# Shaping a minibinder for an RNase H type-1 domain-containing protein

The surface we are looking at has an exposed strand edge, a neighbouring patch of aromatic and aliphatic side chains supplied mostly by helices, and an arginine-bearing helix near the C-terminus. It belongs to an RNase H type-1 domain-containing protein from Bilateria, and our sequence may be a single domain of that protein.

Here is the target: MWYIFLNQWNCVSFFYDTFTTNAADFELYTDAASTLGFGGYFKGHWFCSSWPPELQNILDSDMSMAFRELYPIVVAAVLWGKHWTRKRIVFHCDNESTVNIINKGRSKVQDIMKLMRKLTWLAAINNFTFSSKHIPGVKNVIADSLSRFDFQTFRKEARKQMHKP

And here is the starting minibinder, 83 residues long: QSSSKVEMFISQGDNLEPDIKIEVTKEGDDYKSRVQVFDEDGELVAEEDFDSLEDIVEAFGEDEEKKEKIKGLVKLLVELLIQ

Folding the sequences together gives this model.
Amino acid sequence: MWYIFLNQWNCVSFFYDTFTTNAADFELYTDAASTLGFGGYFKGHWFCSSWPPELQNILDSDMSMAFRELYPIVVAAVLWGKHWTRKRIVFHCDNESTVNIINKGRSKVQDIMKLMRKLTWLAAINNFTFSSKHIPGVKNVIADSLSRFDFQTFRKEARKQMHKP
Amino acid sequence: QSSSKVEMFISQGDNLEPDIKIEVTKEGDDYKSRVQVFDEDGELVAEEDFDSLEDIVEAFGEDEEKKEKIKGLVKLLVELLIQ
Repeated sequence: MWYIFLNQWNCVSFFYDTFTTNAADFELYTDAASTLGFGGYFKGHWFCSSWPPELQNILDSDMSMAFRELYPIVVAAVLWGKHWTRKRIVFHCDNESTVNIINKGRSKVQDIMKLMRKLTWLAAINNFTFSSKHIPGVKNVIADSLSRFDFQTFRKEARKQMHKP
Repeated sequence: QSSSKVEMFISQGDNLEPDIKIEVTKEGDDYKSRVQVFDEDGELVAEEDFDSLEDIVEAFGEDEEKKEKIKGLVKLLVELLIQ
């Protein structure tokens, strides 16, 4: 019922466009390695996961890539969405197609729209707003290392950020 | 074999080591899940195997927020395996 209601109104996407033009409160970093897995990093908290074998061996299209980049964002919203209550979140992503999909709230690809509806619903029930900004892959080292299960690089780079006076 | 598997590692504390591991395996039309919890020294302190989402939450005692997060993650991973 709730998902059908939001779709018919199309008002959830409109509201989020308005809110996402403001300065961000929190920043999320995610990355997807097309053959290995995906990861996310938020204020010292993190995850990484493998892809199913079927996805690990196939790098076919821009649509497949956008799905893989959006998926860890939805995972992060499940994990941390309750901590984002009344906050404006920026999703840093190194894929321009994914950034555009998130900011428009629309895609022609049904599997991607399923993820977008899930993300929008999580934002509604947890009361946060979001937008996405492009980040060059070379600057997304922590999330990239997690997506590749490179824990040596991850620990090295994450410790640098924890080294604060 | 016709089995598929996804492994997820999570840190919910401010540390660089995982404190939760989720494993979802699909065998034919069935799936099962395993959740493992680790302490600060990396020692396994809880492990549960589940055939349903309702069973998954016993590993976390009375922490309802953590139960809900893990249920949501397992559901996402199951959906990924069946697509």

All the structures and effects on binding I describe are computed, and none is measured in a laboratory.

The binder's first strand pairs with the target's edge, with backbone hydrogen bonds from Glu7, Phe9 and Ser11 to target Ser50, Cys48 and Trp46. In the following binder loop, Leu16 and Glu17 meet the target's C-terminal helix. The binder's second helix lays Lys69, Leu73, Leu76 and Leu80 across the hydrophobic patch. Each step makes several mutations at once in the best design so far, which I call the parent sequence.

Step 1. We begin with I10Y, L16M, E65G and L80W, and computed binding goes down sharply. Binder Leu80 sits among target Trp51, Pro52, Leu55, Phe67 and Tyr71. Tryptophan leaves the first two and reaches toward target Asp111, Lys114 and Leu115, while binder Met8 loses target Phe38 and Val75. The larger rings at binder positions 10 and 80 may disturb the packing, though neither is tested alone.

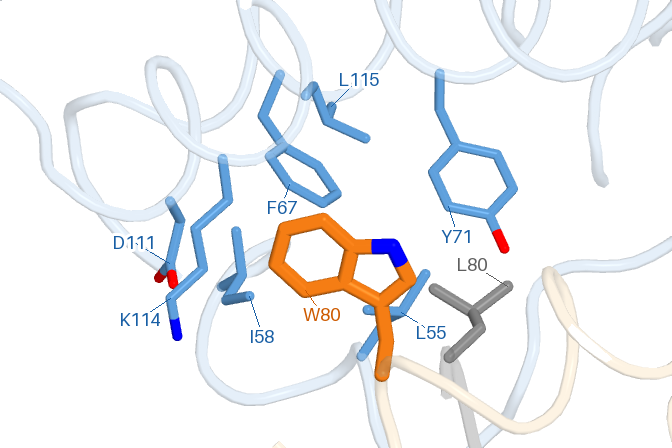
L80W near target Leu55, Phe67, Tyr71 and Leu115, with the old side chain gray, the new one orange and the target's residues blue. Here and below, any dashes link polar atoms that lie close in one sampled model; the discussion ignores those that don't recur across predictions.

Step 2. Again from the starting design, S11N, Q12E, F50S and K66M are predicted to be beneficial. Binder Asn11 keeps the backbone pairing with target Trp46. Binder Glu12 keeps its bond to target His45, and adds packing on target Leu79 and a hydrogen bond to Trp80, whose ring NH suits a carboxylate. That may contribute, although binder positions 50 and 66, away from the interface, could act through the fold. All four mutations are carried forward.

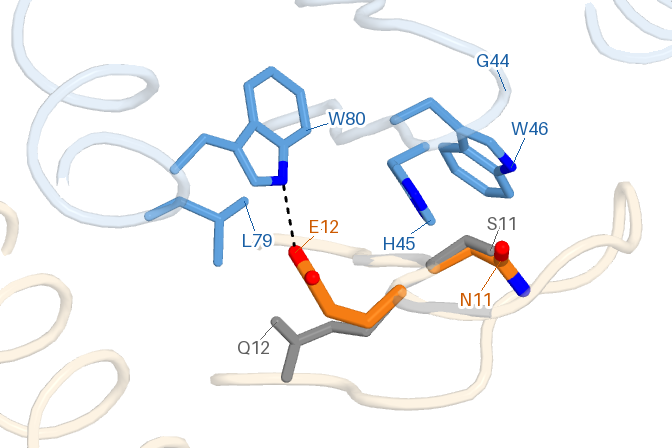
Q12E and S11N beside target His45, Trp46, Leu79 and Trp80.

Step 3. S4L, V6I, M8Y and L80V bring a large predicted loss against this new parent sequence. Binder Tyr8 gains a hydrogen bond to target Tyr71, but the shorter Val80 reaches only target Phe67 and Leu115, and binder Glu7 loses its pairing with target Ser50. The new bond apparently cannot pay for the poorer packing and frayed strand.

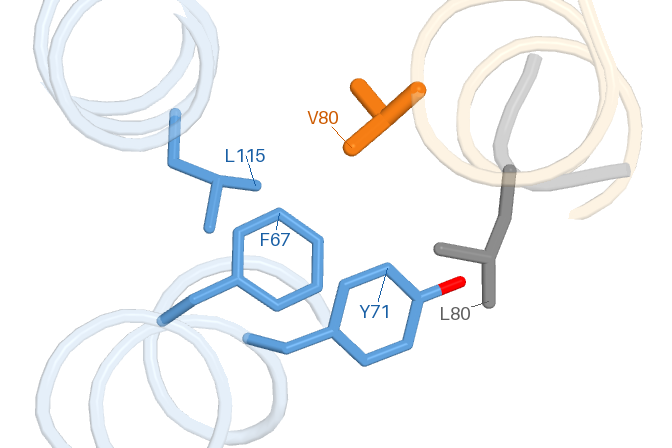
L80V with target Phe67, Tyr71 and Leu115, the old binder superimposed on the new pose.

Step 4. With E7R, N11V, P18F and L80K, predicted binding is greatly reduced. The binder shifts, and its positions 7 and 11 lose their backbone pairing. Binder Lys80 abandons the leucine's hydrophobic neighbours and lies against target Glu54. Burying a charge is costly, which could explain the move.

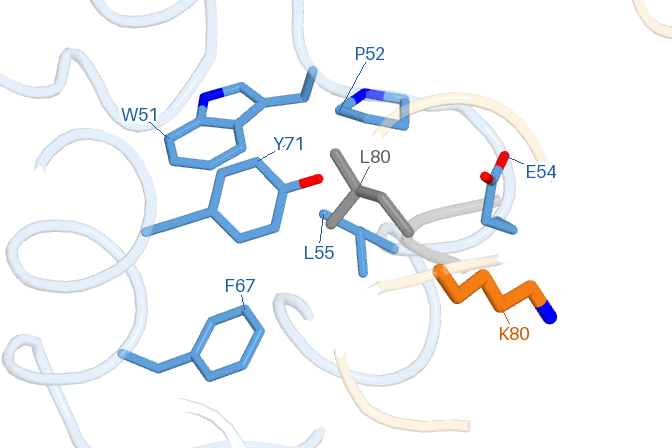
L80K with target Trp51, Pro52, Glu54, Leu55, Phe67 and Tyr71.

Step 5. Next come S3H, F9K, E12A and L16F, together predicted to be harmful. Binder Phe16 touches the same residues as the leucine did. Binder Lys9, however, loses the aromatic contact with target Phe149, and Ala12 gives up target Leu79 and Trp80. Those missing contacts are plausible causes, but we cannot separate them.

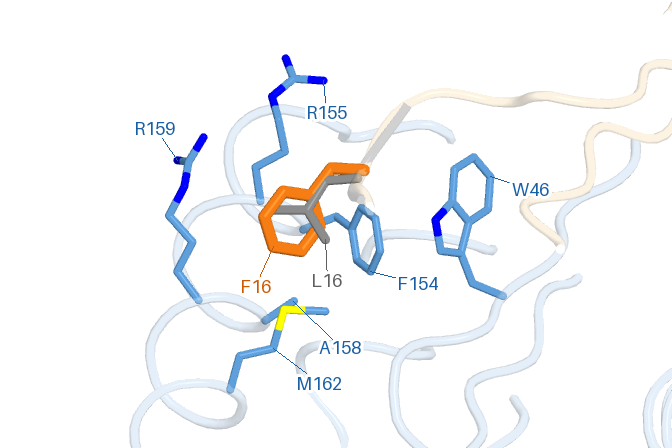
L16F beside target Phe154, Arg155, Ala158, Arg159 and Met162.

Step 6. E12K, L16M, L76D and L80I send computed binding far down. Binder Leu76 rests on target Val74, Val75, Val78 and Lys118, and aspartate retains only Val78. A carboxylate is probably a poor match for this cluster of valines. Binder Ile80 also keeps only target Tyr71 of its former partners, and binder Met16 has no lasting contact.

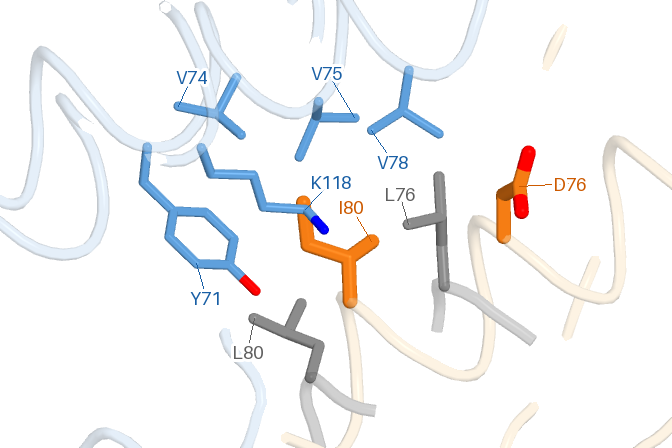
L80I and L76D with target Tyr71, Val74, Val75, Val78 and Lys118, the old binder superimposed on the new pose.

Step 7. The combination S4D, E7R, E12Q and D14F is predicted to be strongly deleterious. Binder Arg7 preserves the strand pairing, and Gln12 still bonds to target Trp80. Binder Asp4 loses the serine's hydrogen bond to target Glu54, perhaps because the two acids repel. Farther off, binder Leu76 and Glu79 both let go of target Lys118, so the damage may extend to the helix.

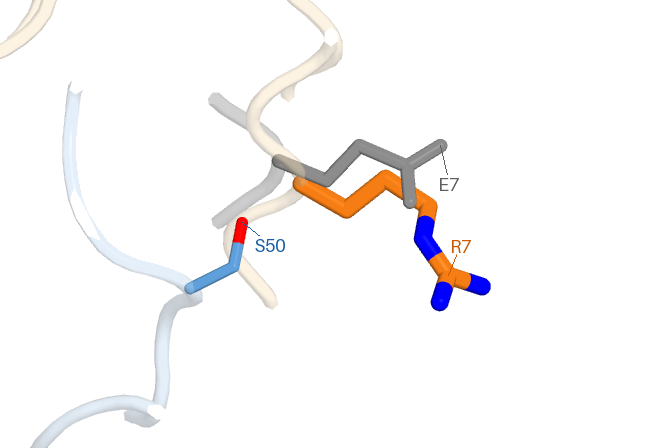
E7R next to target Ser50.

Step 8. After N11Q, L16M, E68S and L80H, predicted binding is essentially unchanged. Binder Gln11 maintains the pairing with target Trp46, Met16 keeps part of the leucine's packing, and Ser68 drops a salt bridge to target Lys82. Binder His80 lies against target Tyr71 and Leu115, while binder Leu77 also picks up Tyr71, possibly in compensation. The contacts do not fully explain this tolerance. The parent sequence stays.

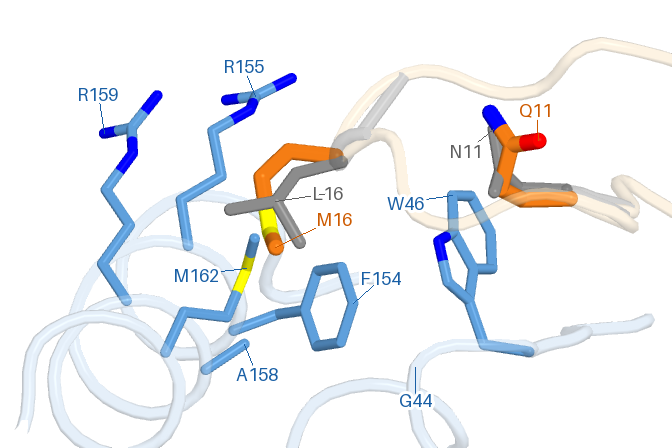
L16M and N11Q with target Trp46, Phe154, Arg155 and Ala158.

Step 9. Now take M8I, N11T, G13L and L80F, which give a large predicted loss. Binder Met8 reaches target Phe38, Ser49 and Val75, whereas the branched isoleucine reaches only Ser49. Binder Leu13 loses the backbone bond to target His45, and Phe80 moves away from target Trp51, Pro52 and Leu55 toward Lys114 and Leu115. A poorer fit in the hydrophobic patch is a reasonable reading.

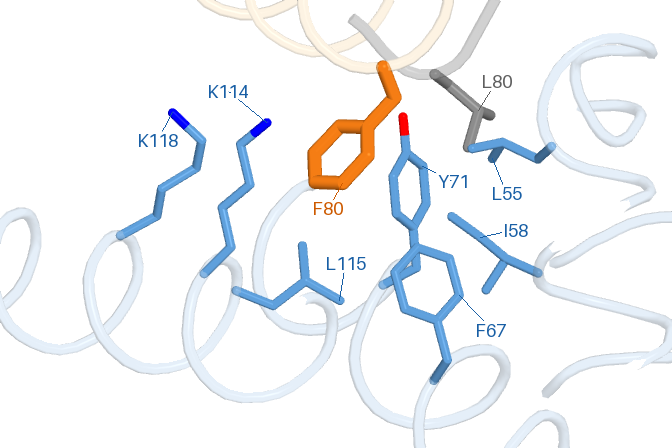
L80F among target Leu55, Phe67, Tyr71, Lys114 and Leu115.

Step 10. Computed binding goes down steeply with S3R, F9M, N11F and L77W. The backbone pairing at binder positions 9 and 11 survives, but Met9 trades its packing on target Cys48 and Phe149 for Phe151. Binder Trp77 now presses on target Pro52, while binder Met8 loses target Phe38 and binder Glu12 loses its bond to target His45. The added bulk may unsettle the neighbouring side chains.

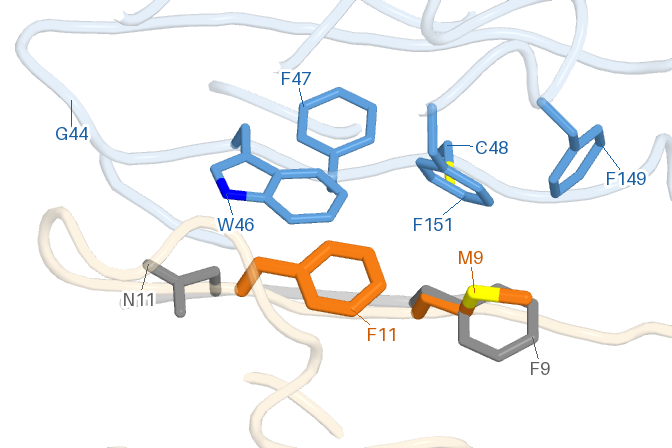
F9M and N11F along target Trp46, Cys48, Phe149 and Phe151.

Step 11. F9Q, E12H, L16I and K69Y are predicted to be very harmful. Binder Lys69 hydrogen-bonds to target His83 and the backbone of Leu79, and tyrosine keeps only the packing on Leu79, perhaps because its rigid ring cannot place a donor as lysine does. Binder Gln9 also loses target Phe149, His12 loses target Trp80, and Ile16 covers less of the target's helix, so the blame may be shared.

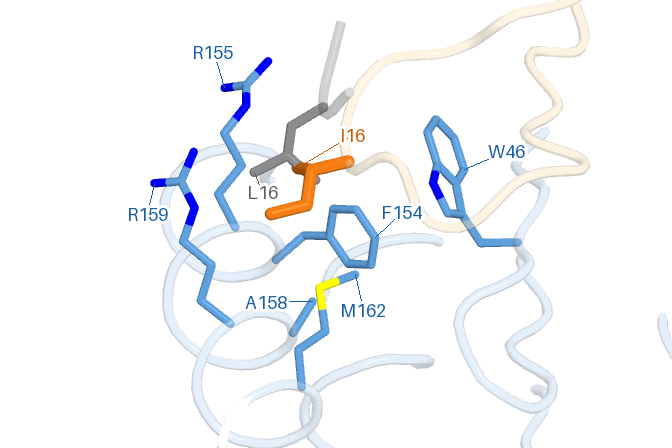
L16I with target Phe154, Arg155, Ala158, Arg159 and Met162.

Step 12. Predicted binding is reduced by E7I, G13R, L16F and L77R. Binder Ile7 and Phe16 preserve the old contacts, and Arg77 even forms a salt bridge with target Glu54. Meanwhile binder Ser4 loses its bond to that glutamate, Arg13 loses target His45, and Met8 loses target Phe38. The new charge pair seems not to offset the rearrangement.

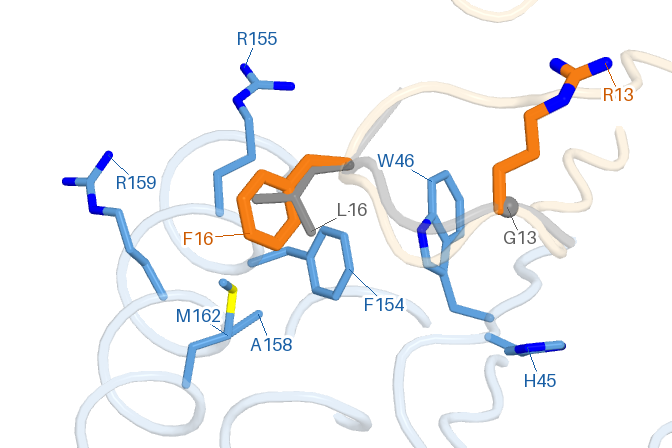
L16F and G13R with target His45, Trp46, Phe154 and Arg155.

Step 13. For I10L, E17N, K69M and L80V, the predicted loss is large. Binder Leu10 moves from target Leu79 to Phe47, and Asn17 turns a salt bridge with target Arg155 into a hydrogen bond. Binder Met69, with no amine, loses the lysine's hydrogen bonds, and Val80 touches only target Leu55. Several modest chemical changes probably add up.

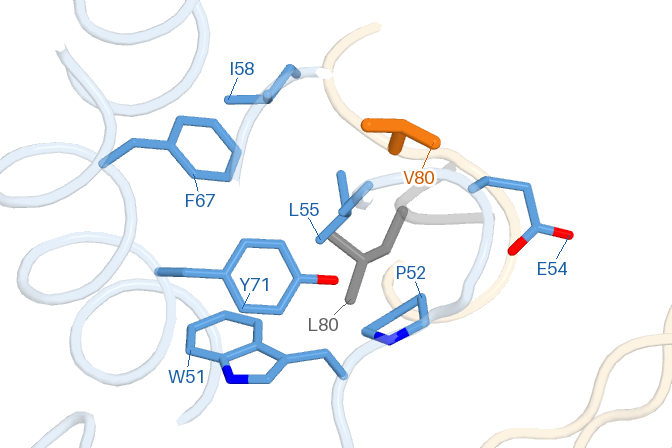
L80V among target Trp51, Pro52, Leu55, Phe67 and Tyr71.

Step 14. G13I, P18H, G72D and L73M are predicted to be highly deleterious. The binder cannot be placed reliably, so we have no new contacts to read. In the parent sequence, binder Pro18 rests on target Trp46, while Gly72 and Leu73 face target Val78. An aspartate beside that valine could be disruptive, but this is conjecture.

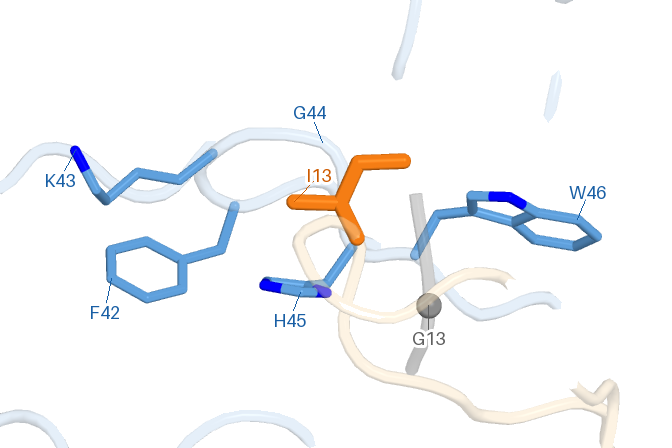
G13I near target Gly44, His45 and Trp46, the variant superimposed on the earlier design's pose.

Step 15. We turn to V6L, E12T, L16G and L76M, which are predicted to be roughly neutral. Binder Met76 stays hydrophobic, against target Tyr71, Val74 and Lys118, and Leu6 adds target Ser50. Binder Thr12 loses its bond to target Trp80, while Gly16 gives up the target's C-terminal helix and makes a backbone bond to target Trp46. Either those loop contacts are dispensable or the gains balance them. The parent sequence is retained.

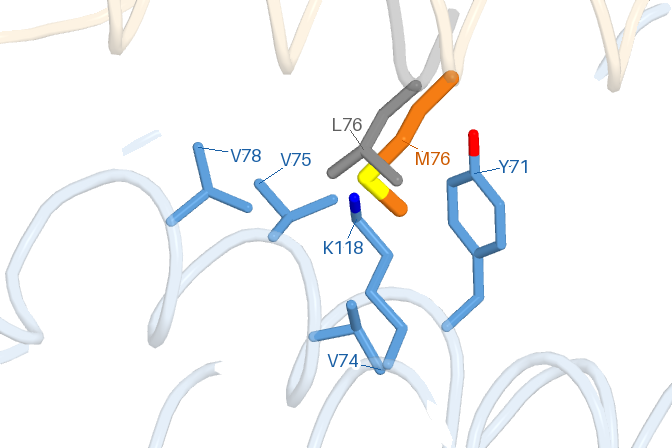
L76M beside target Tyr71, Val74, Val75, Val78 and Lys118.

Step 16. With G13K, D14G, D55E and I82Q, predicted binding is improved. Binder Lys13 loses the backbone bond to target His45, Gly14 only grazes the target, and Glu55 and Gln82 make no persistent contact. Binder Gln83 newly settles on target Phe67, but the contacts explain little. Moving the glycine may ease the loop, and a polar residue may suit the helix end. These mutations are kept.

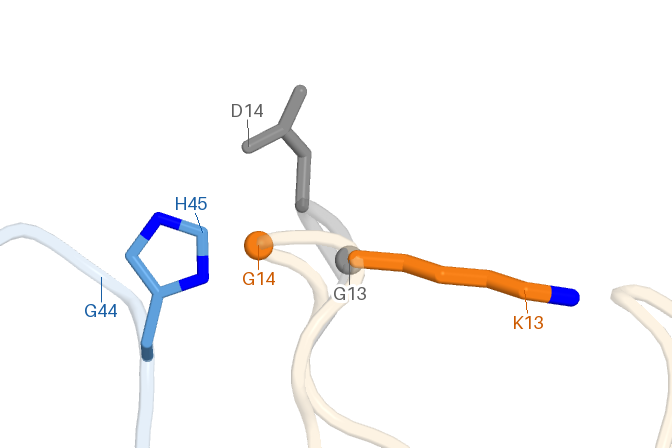
G13K and D14G next to target Gly44 and His45.

The best design overall combines the mutations of steps 2 and 16. It is predicted to bind better than the start, and its interface is modelled with confidence.

Its sequence is: QSSSKVEMFINEKGNLEPDIKIEVTKEGDDYKSRVQVFDEDGELVAEEDSDSLEEIVEAFGEDEEMKEKIKGLVKLLVELLQQ

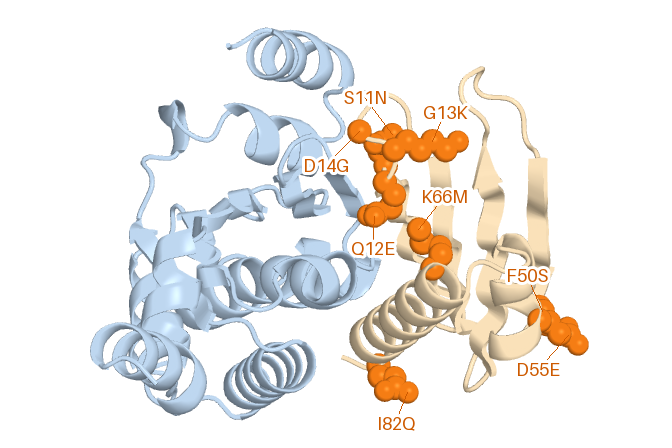
The whole final complex, with the target pale blue, the binder pale orange and the side chains that differ from the start as orange spheres.

So what does this target want? Since the mutations always come in groups, the lessons for single positions are inferences. The predictions favor a binder strand paired through positions 7, 9 and 11 with target Ser50, Cys48 and Trp46. On that strand they favor a flexible Met8 reaching target Phe38, an aromatic Phe9 against target Phe149, and Ile10 on target Leu79.

On the binder helix, they favor Lys69 for its hydrogen bonds, hydrophobic side chains at 73 and 76, and Glu79 opposite target Lys118. Leucine is the favored choice at binder position 80, where histidine is the only replacement seen without a large predicted loss. The binder loop looks more forgiving: the best design has Glu12 on target Trp80, and Leu16 and Glu17 at the target's C-terminal helix, yet positions 12 and 16 can change within a neutral set.

The predictions argue against a charge at binder position 76 or 80, branching next to the backbone or a large ring at 80, extra bulk at 77, and any change that loosens the strand pairing.